Client: How can a nanobody grip a site where greasy side chains lie right beside acidic ones? My target is a DNA (cytosine-5-)-methyltransferase from Bacteroidales, possibly just one domain of it.

Target sequence: MAKKKYKVLDLFCGCGGISEGYALAGFDIAGGIDFNEYATITFQHNFKKAKVHNIDITTFPDSQIEEEYGDVDVIVGGPPCQGFSSA

Starting nanobody: QVQLQESGGGLVQAGGSLRLSCAASGSIAGLLKIDWDRQAPGKQRELVATIYIFGIINYADSVKGRFTISRDNAKNTVYLQMNSLKPEDTAVYYCNALDLRRGGKAARYWGQGTQVTVSS

Consultant: It has to cover the nonpolar surface while leaving the charges with water or a partner. At the start, the binder's CDR2 loop meets a hydrophobic patch around target Phe12 and Ile75, while its Lys33 and Arg108 pair with target Asp62. Numbering is sequential along each chain, not an antibody scheme. All structures and outcomes here are model predictions, so experiments could show something different.

Client: What does p.Arg101Gly do in the binder's CDR3?

Consultant: It is predicted to strengthen binding, and this mutant becomes the best design so far. Arginine made a backbone hydrogen bond with target Gly70, whereas glycine only grazes Gly70, Asp71 and Val72. Those contacts don't explain the gain, though a more flexible loop might.

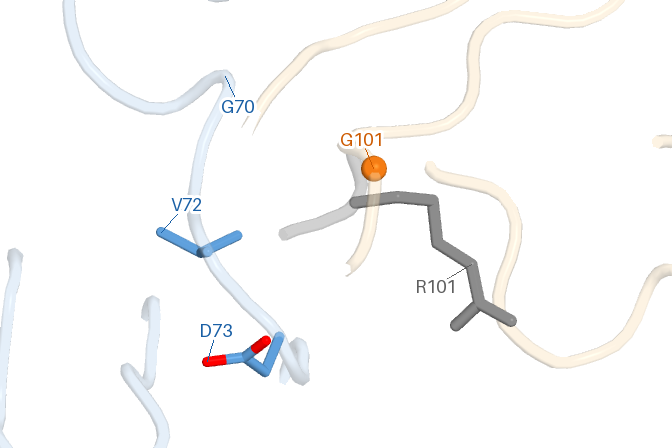
The p.Arg101Gly replacement near target Gly70, Val72 and Asp73, with the old side chain gray, the new one orange and target residues blue. Dashes in these pictures mark polar contacts in a single prediction; the description keeps to bonds found in a majority of the models.

Client: With Gly101 in place, what about p.Tyr52Trp in CDR2?

Consultant: That is predicted to be neutral, so tyrosine stays. Both rings rest against the target's helical Ile57 and Thr58. The larger indole also reaches target Ile65, without a clear benefit.

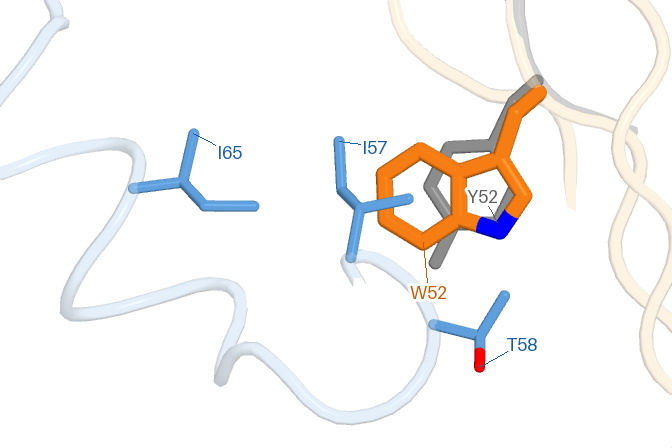
The p.Tyr52Trp replacement with target Ile57, Thr58 and Ile65.

Client: And p.Ile53Pro/p.Phe54His/p.Gly104Asn, spanning CDR2 and CDR3?

Consultant: Computed binding goes down. Binder Phe54 lay across target Leu11, Phe12 and the stretch from Ile75 to Pro79. Histidine keeps only Gly77, hydrogen bonding to its backbone. Proline trades target Ile75 for Leu11, and position 104 remains peripheral. Lost nonpolar coverage is a plausible cause, but the three replacements cannot be separated.

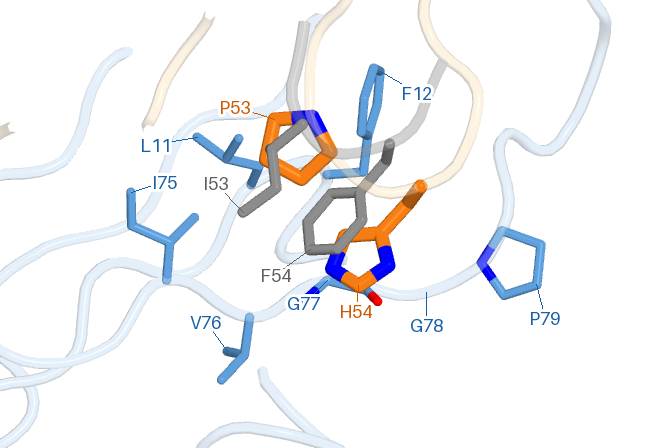
The p.Ile53Pro and p.Phe54His replacements beside target Leu11, Phe12 and Ile75 through Pro79.

Client: How does p.Gly104Arg fare by itself?

Consultant: It is predicted to be harmless but no help, and is not kept. Glycine skims target Gly70 and Asp71, and arginine skims just Gly70. The added charge finds no partner and probably stays in water.

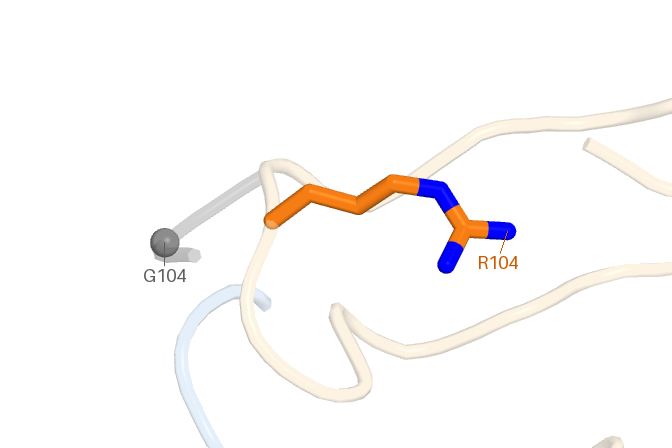
The p.Gly104Arg replacement, with the old binder laid onto the new pose and no target residue near enough to draw.

Client: What happens with p.Asp35Leu/p.Tyr52Phe/p.Gly101Ser, one in each CDR?

Consultant: This mutant is inferior by the score. Leucine removes a negative charge near target Asp62 but makes no lasting contact. Phenylalanine keeps target Ile57 and Thr58, and serine brushes Val72 through Val74. Elsewhere, binder Phe54 loses target Gly78 and binder Leu100 loses target Val72. Any relief of repulsion seems outweighed, though no single replacement can be blamed.

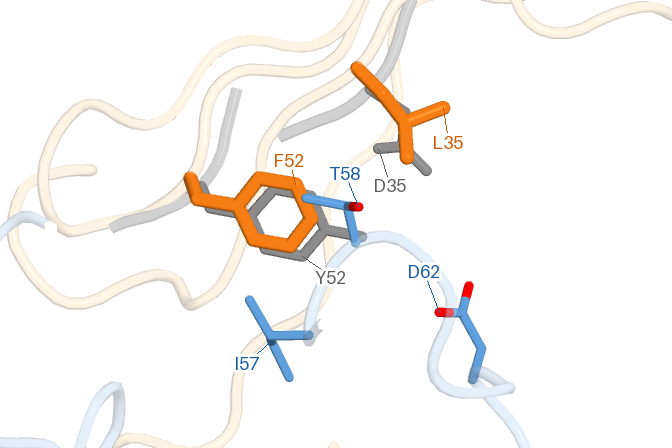
The p.Asp35Leu and p.Tyr52Phe replacements with target Ile57, Thr58 and Asp62.

Client: What about p.Leu98Val in CDR3?

Consultant: It is predicted to weaken binding. Leucine leans against Asp62 and Glu66 on a target helix, and valine, one carbon shorter, hardly reaches them. Even acidic residues offer methylene groups for packing, so length probably matters here.

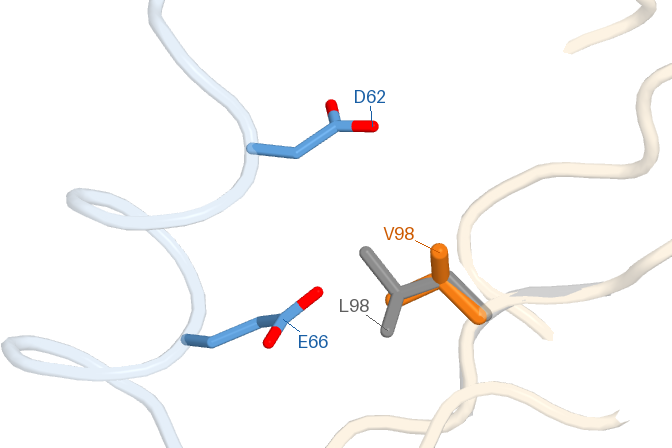
The p.Leu98Val replacement opposite target Asp62 and Glu66.

Client: And p.Gly104Arg/p.Ala106Val/p.Arg108Lys, all in CDR3?

Consultant: Together they are predicted to be deleterious. Valine still touches target Glu66 and Gly70 but loses alanine's backbone hydrogen bond to Gly70. Lysine preserves the salt bridge with target Asp62, and Arg104 stays at the binder's fringe. Since p.Gly104Arg alone was neutral, suspicion falls on the other two, perhaps through a branched side chain displacing the backbone.

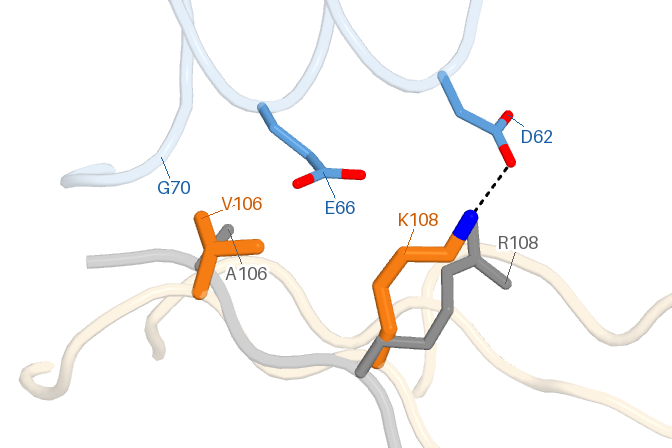
The p.Ala106Val and p.Arg108Lys replacements near target Asp62, Glu66 and Gly70.

Client: Back in CDR2, what does p.Tyr52Asn do?

Consultant: Computed binding goes down sharply. Tyrosine covered target Ile57 and Thr58, but with asparagine the binder cannot be placed reliably, so there are no new contacts to interpret. A small polar amide is presumably a poor substitute for a broad ring.

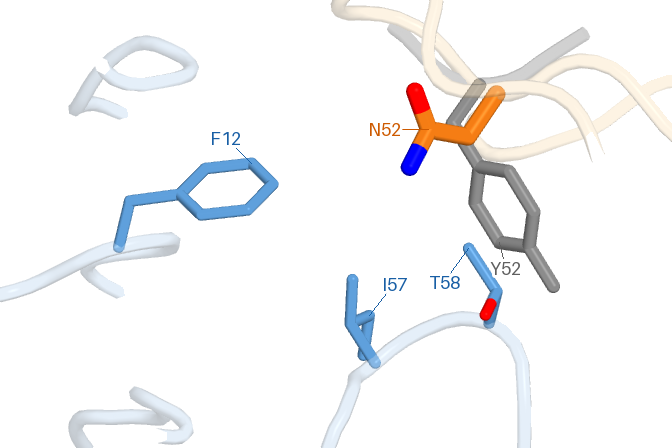
The p.Tyr52Asn replacement with target Phe12, Ile57 and Thr58.

Client: And p.Phe54Arg, in the same loop?

Consultant: It is predicted to be harmful. Arginine touches target Phe12, Val76 and Gly77 and hydrogen bonds to the backbone of Ile75 and Gly77, while binder Gly101 gains a backbone bond to target Val72. However, the ring's contacts with target Leu11, Gly78 and Pro79 disappear. The new bonds apparently cannot repay lost packing and the cost of bringing a charge into a greasy patch.

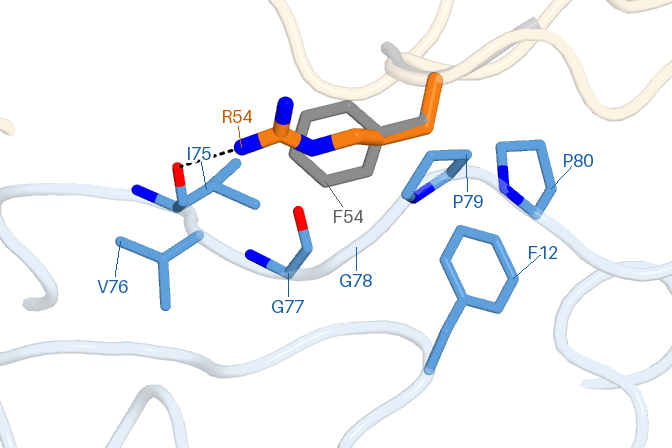
The p.Phe54Arg replacement beside target Phe12 and Ile75 through Pro80.

Client: How about p.Tyr52Asp?

Consultant: That is predicted to weaken binding greatly, and no dependable arrangement of the complex emerges. The ring that covered target Ile57 and Thr58 gives way to a short carboxylate, which likely prefers water. Asparagine did as badly, so charge need not be the main problem.

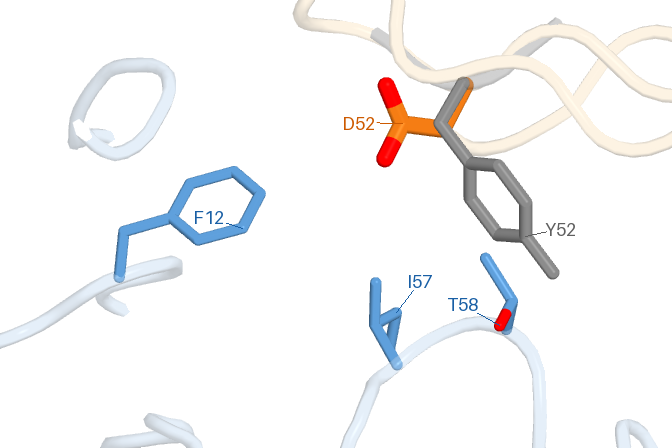
The p.Tyr52Asp mutant laid onto the earlier design's pose, with target Phe12, Ile57 and Thr58.

Client: What of p.Tyr52Arg?

Consultant: By the score, it is inferior to the best design so far. Arginine retains target Thr58 but gives up Ile57. Its long chain seems to replace only part of the surface that tyrosine supplies.

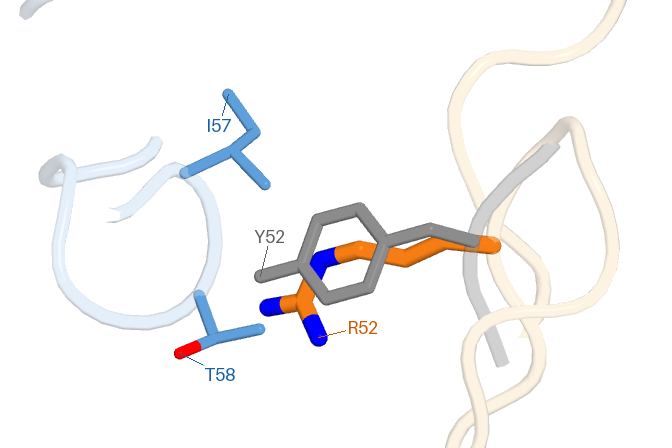
The p.Tyr52Arg replacement next to target Ile57 and Thr58.

Client: What does p.Leu100Phe do in CDR3?

Consultant: Computed binding goes down. Leucine nestles among target Ile65, Val72 and Ile75, and phenylalanine keeps these while adding Leu9 and Tyr69. The contacts alone don't account for the loss. The rigid ring may fit awkwardly between helix and strand, so touching more need not mean fitting better.

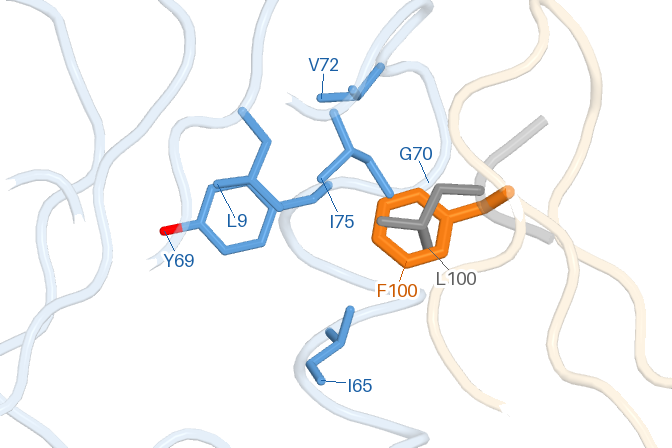
The p.Leu100Phe replacement among target Leu9, Ile65, Tyr69, Val72 and Ile75.

Client: And p.Phe54Ser in CDR2?

Consultant: It is predicted to be deleterious. Serine has only glancing contact with target Leu11, Gly77 and Pro79, leaving most of phenylalanine's patch uncovered. Together with the arginine result, this suggests a need for broad nonpolar surface.

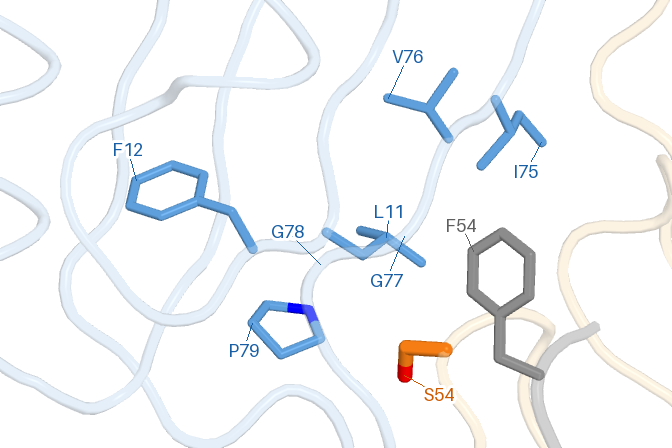
The p.Phe54Ser replacement with target Leu11, Phe12 and Ile75 through Pro79.

Client: How does p.Leu98Ile/p.Leu100Ile/p.Lys105Ile fare in CDR3?

Consultant: The combination is predicted to be harmful. Binder Ile98 keeps target Asp62 but loses Glu66, and binder Ile100 keeps target Ile65 and Ile75 but loses Val72. Position 105 only skims target Gly70 either way. Isoleucine branches nearer the backbone than leucine, which may spoil the fit, although individual effects are unresolved.

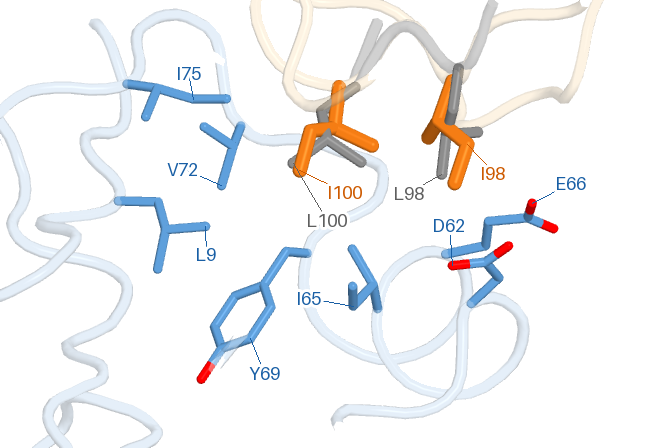
The p.Leu98Ile and p.Leu100Ile replacements near target Asp62, Ile65, Glu66, Val72 and Ile75.

Client: What about p.Asp35Glu/p.Leu100Tyr/p.Gly104Leu, in CDR1 and CDR3?

Consultant: This mutant is far inferior by the score, and its docking is too uncertain to give contacts. Glutamate could bring its charge closer to target Asp62, and tyrosine could crowd leucine's place among target Ile65, Val72 and Ile75. Position 104 had little contact to lose. These remain guesses, since all three change together.

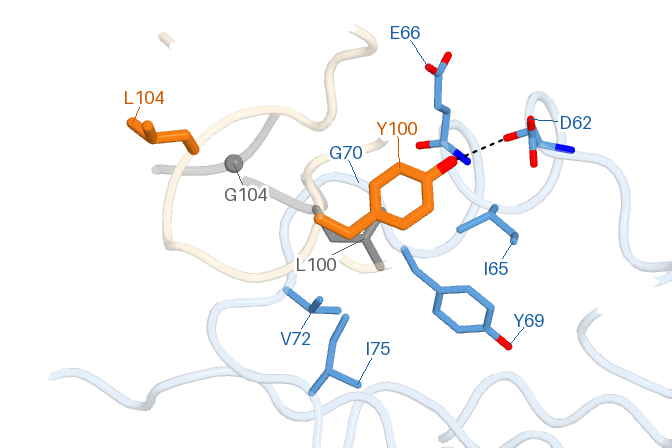
The p.Leu100Tyr and p.Gly104Leu replacements with target Asp62, Ile65, Tyr69, Gly70, Val72 and Ile75.

Client: And p.Tyr52Leu in CDR2?

Consultant: It is predicted to weaken binding. Leucine holds target Ile57 but loses Thr58, the reverse of arginine, and a new backbone bond from binder Gly103 to target Val72 does not compensate. Being hydrophobic seems insufficient here, as only the aromatic rings span both residues.

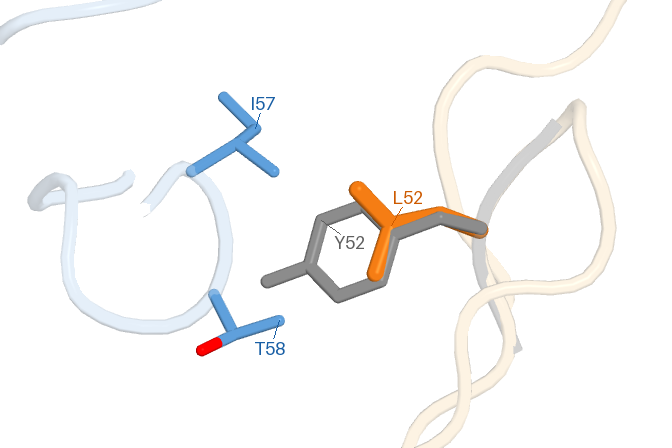
The p.Tyr52Leu replacement beside target Ile57 and Thr58.

Client: What happens with p.Tyr52Trp/p.Ile56Val/p.Asp99Glu, across CDR2 and CDR3?

Consultant: Computed binding goes up substantially, and all three join Gly101 in the best design so far. Tryptophan adds target Ile65 to Ile57 and Thr58, while valine keeps target Phe12 and adds Pro80. Neither acid at binder position 99 has a persistent contact. Binder Gly101 gains a backbone bond to target Val72, and binder Leu100 lets go of target Ile65. Tryptophan alone was neutral, so the gain presumably needs one or both of its companions, perhaps to reseat the loops.

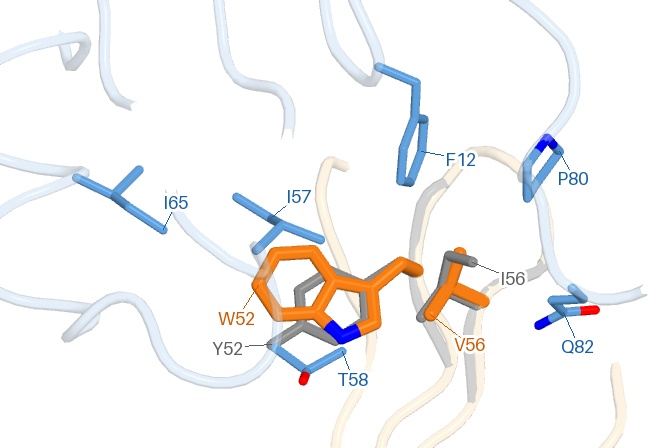
The p.Tyr52Trp and p.Ile56Val replacements with target Phe12, Ile57, Thr58, Ile65 and Pro80.

Client: On that background, what does p.Leu32Trp/p.Gly104Ser/p.Lys105Glu do in CDR1 and CDR3?

Consultant: It is predicted to be strongly deleterious. Position 32 keeps target Ile65 but trades Ile75 for Leu11 and Ile57. Glutamate loses the backbone bond that binder Lys105 now makes to target Gly70, and serine stays marginal. Binder Trp52, Asn58 and Leu100 lose target Ile65, Thr58 and Tyr69 respectively, although binder Leu98 and Leu100 regain target Asp62 and Ile65. Crowding by another indole, or an added acid near an acidic surface, could be responsible.

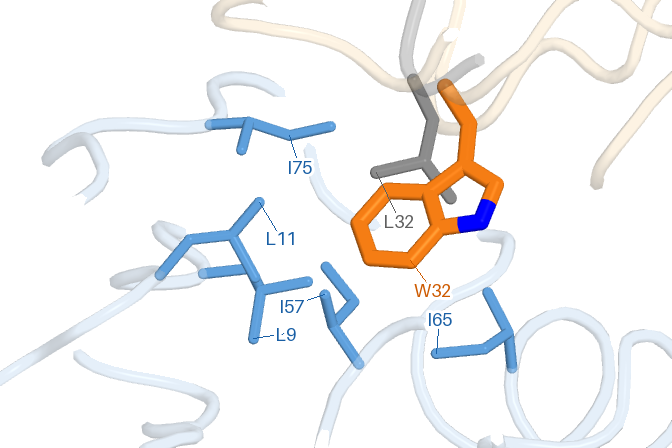
The p.Leu32Trp replacement among target Leu9, Leu11, Ile57, Ile65 and Ile75.

Client: And p.Gly55Asp in CDR2?

Consultant: It is predicted to be neutral and is not adopted. Glycine just brushes target Gln82, and aspartate makes no consistent contact, so its charge probably faces solvent.

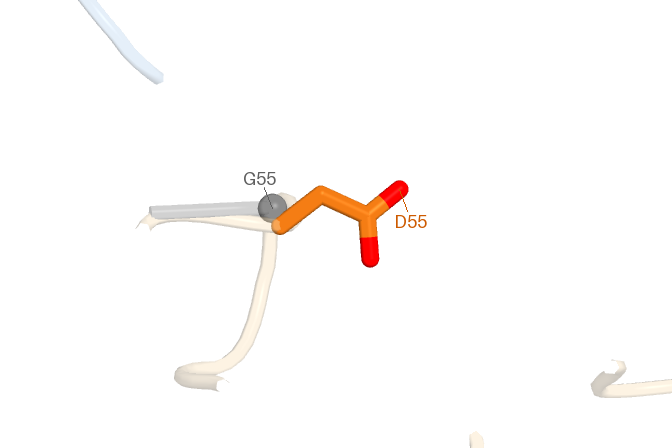
The p.Gly55Asp replacement, with no target residue close enough to be drawn.

Client: Which design comes out on top?

Consultant: The one carrying p.Tyr52Trp/p.Ile56Val/p.Asp99Glu/p.Arg101Gly. It is far superior to the start by the score, though confidence in its predicted interface is only moderate.

Final nanobody: QVQLQESGGGLVQAGGSLRLSCAASGSIAGLLKIDWDRQAPGKQRELVATIWIFGVINYADSVKGRFTISRDNAKNTVYLQMNSLKPEDTAVYYCNALELGRGGKAARYWGQGTQVTVSS

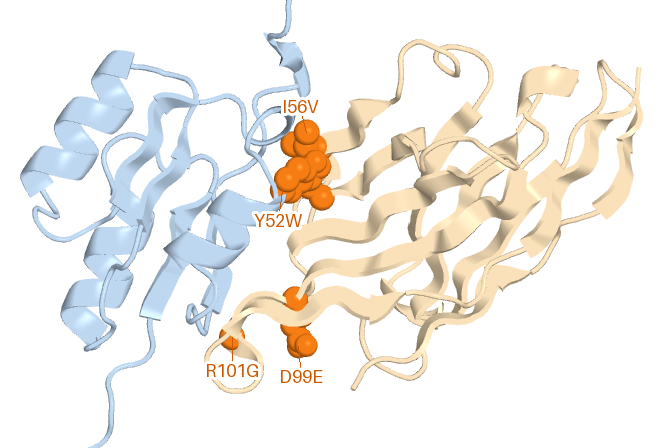
The whole final complex, with the target pale blue, the binder pale orange and side chains that differ from the start as orange spheres.

Client: So what does this target want from a binder?

Consultant: The predictions favor two aromatic anchors in CDR2: Phe54 over target Leu11, Phe12 and Ile75 through Gly77, and tryptophan or tyrosine at 52 across target Ile57 and Thr58. Around them they favor moderate aliphatic side chains, with binder Leu32 and Ile53 against target Ile75, binder Val56 against target Phe12 and Pro80, and leucines at binder positions 98 and 100 facing target Glu66 and Tyr69.

In CDR3, the favored design has Gly101, Lys105 and Ala106 making backbone bonds to target Gly70, with Gly101 also bonding to target Val72. Binder Lys33 and Arg108 supply positive charge for target Asp62. Glu99 comes with that design, but its own role is unclear, and binder positions 55 and 104 each tolerate a charge.

The predictions argue against small or charged residues at binder positions 52 and 54, a shorter side chain at 98 and a ring at 100. Extra bulk at 32 or 106 is suspect too, though that evidence comes only from combined replacements.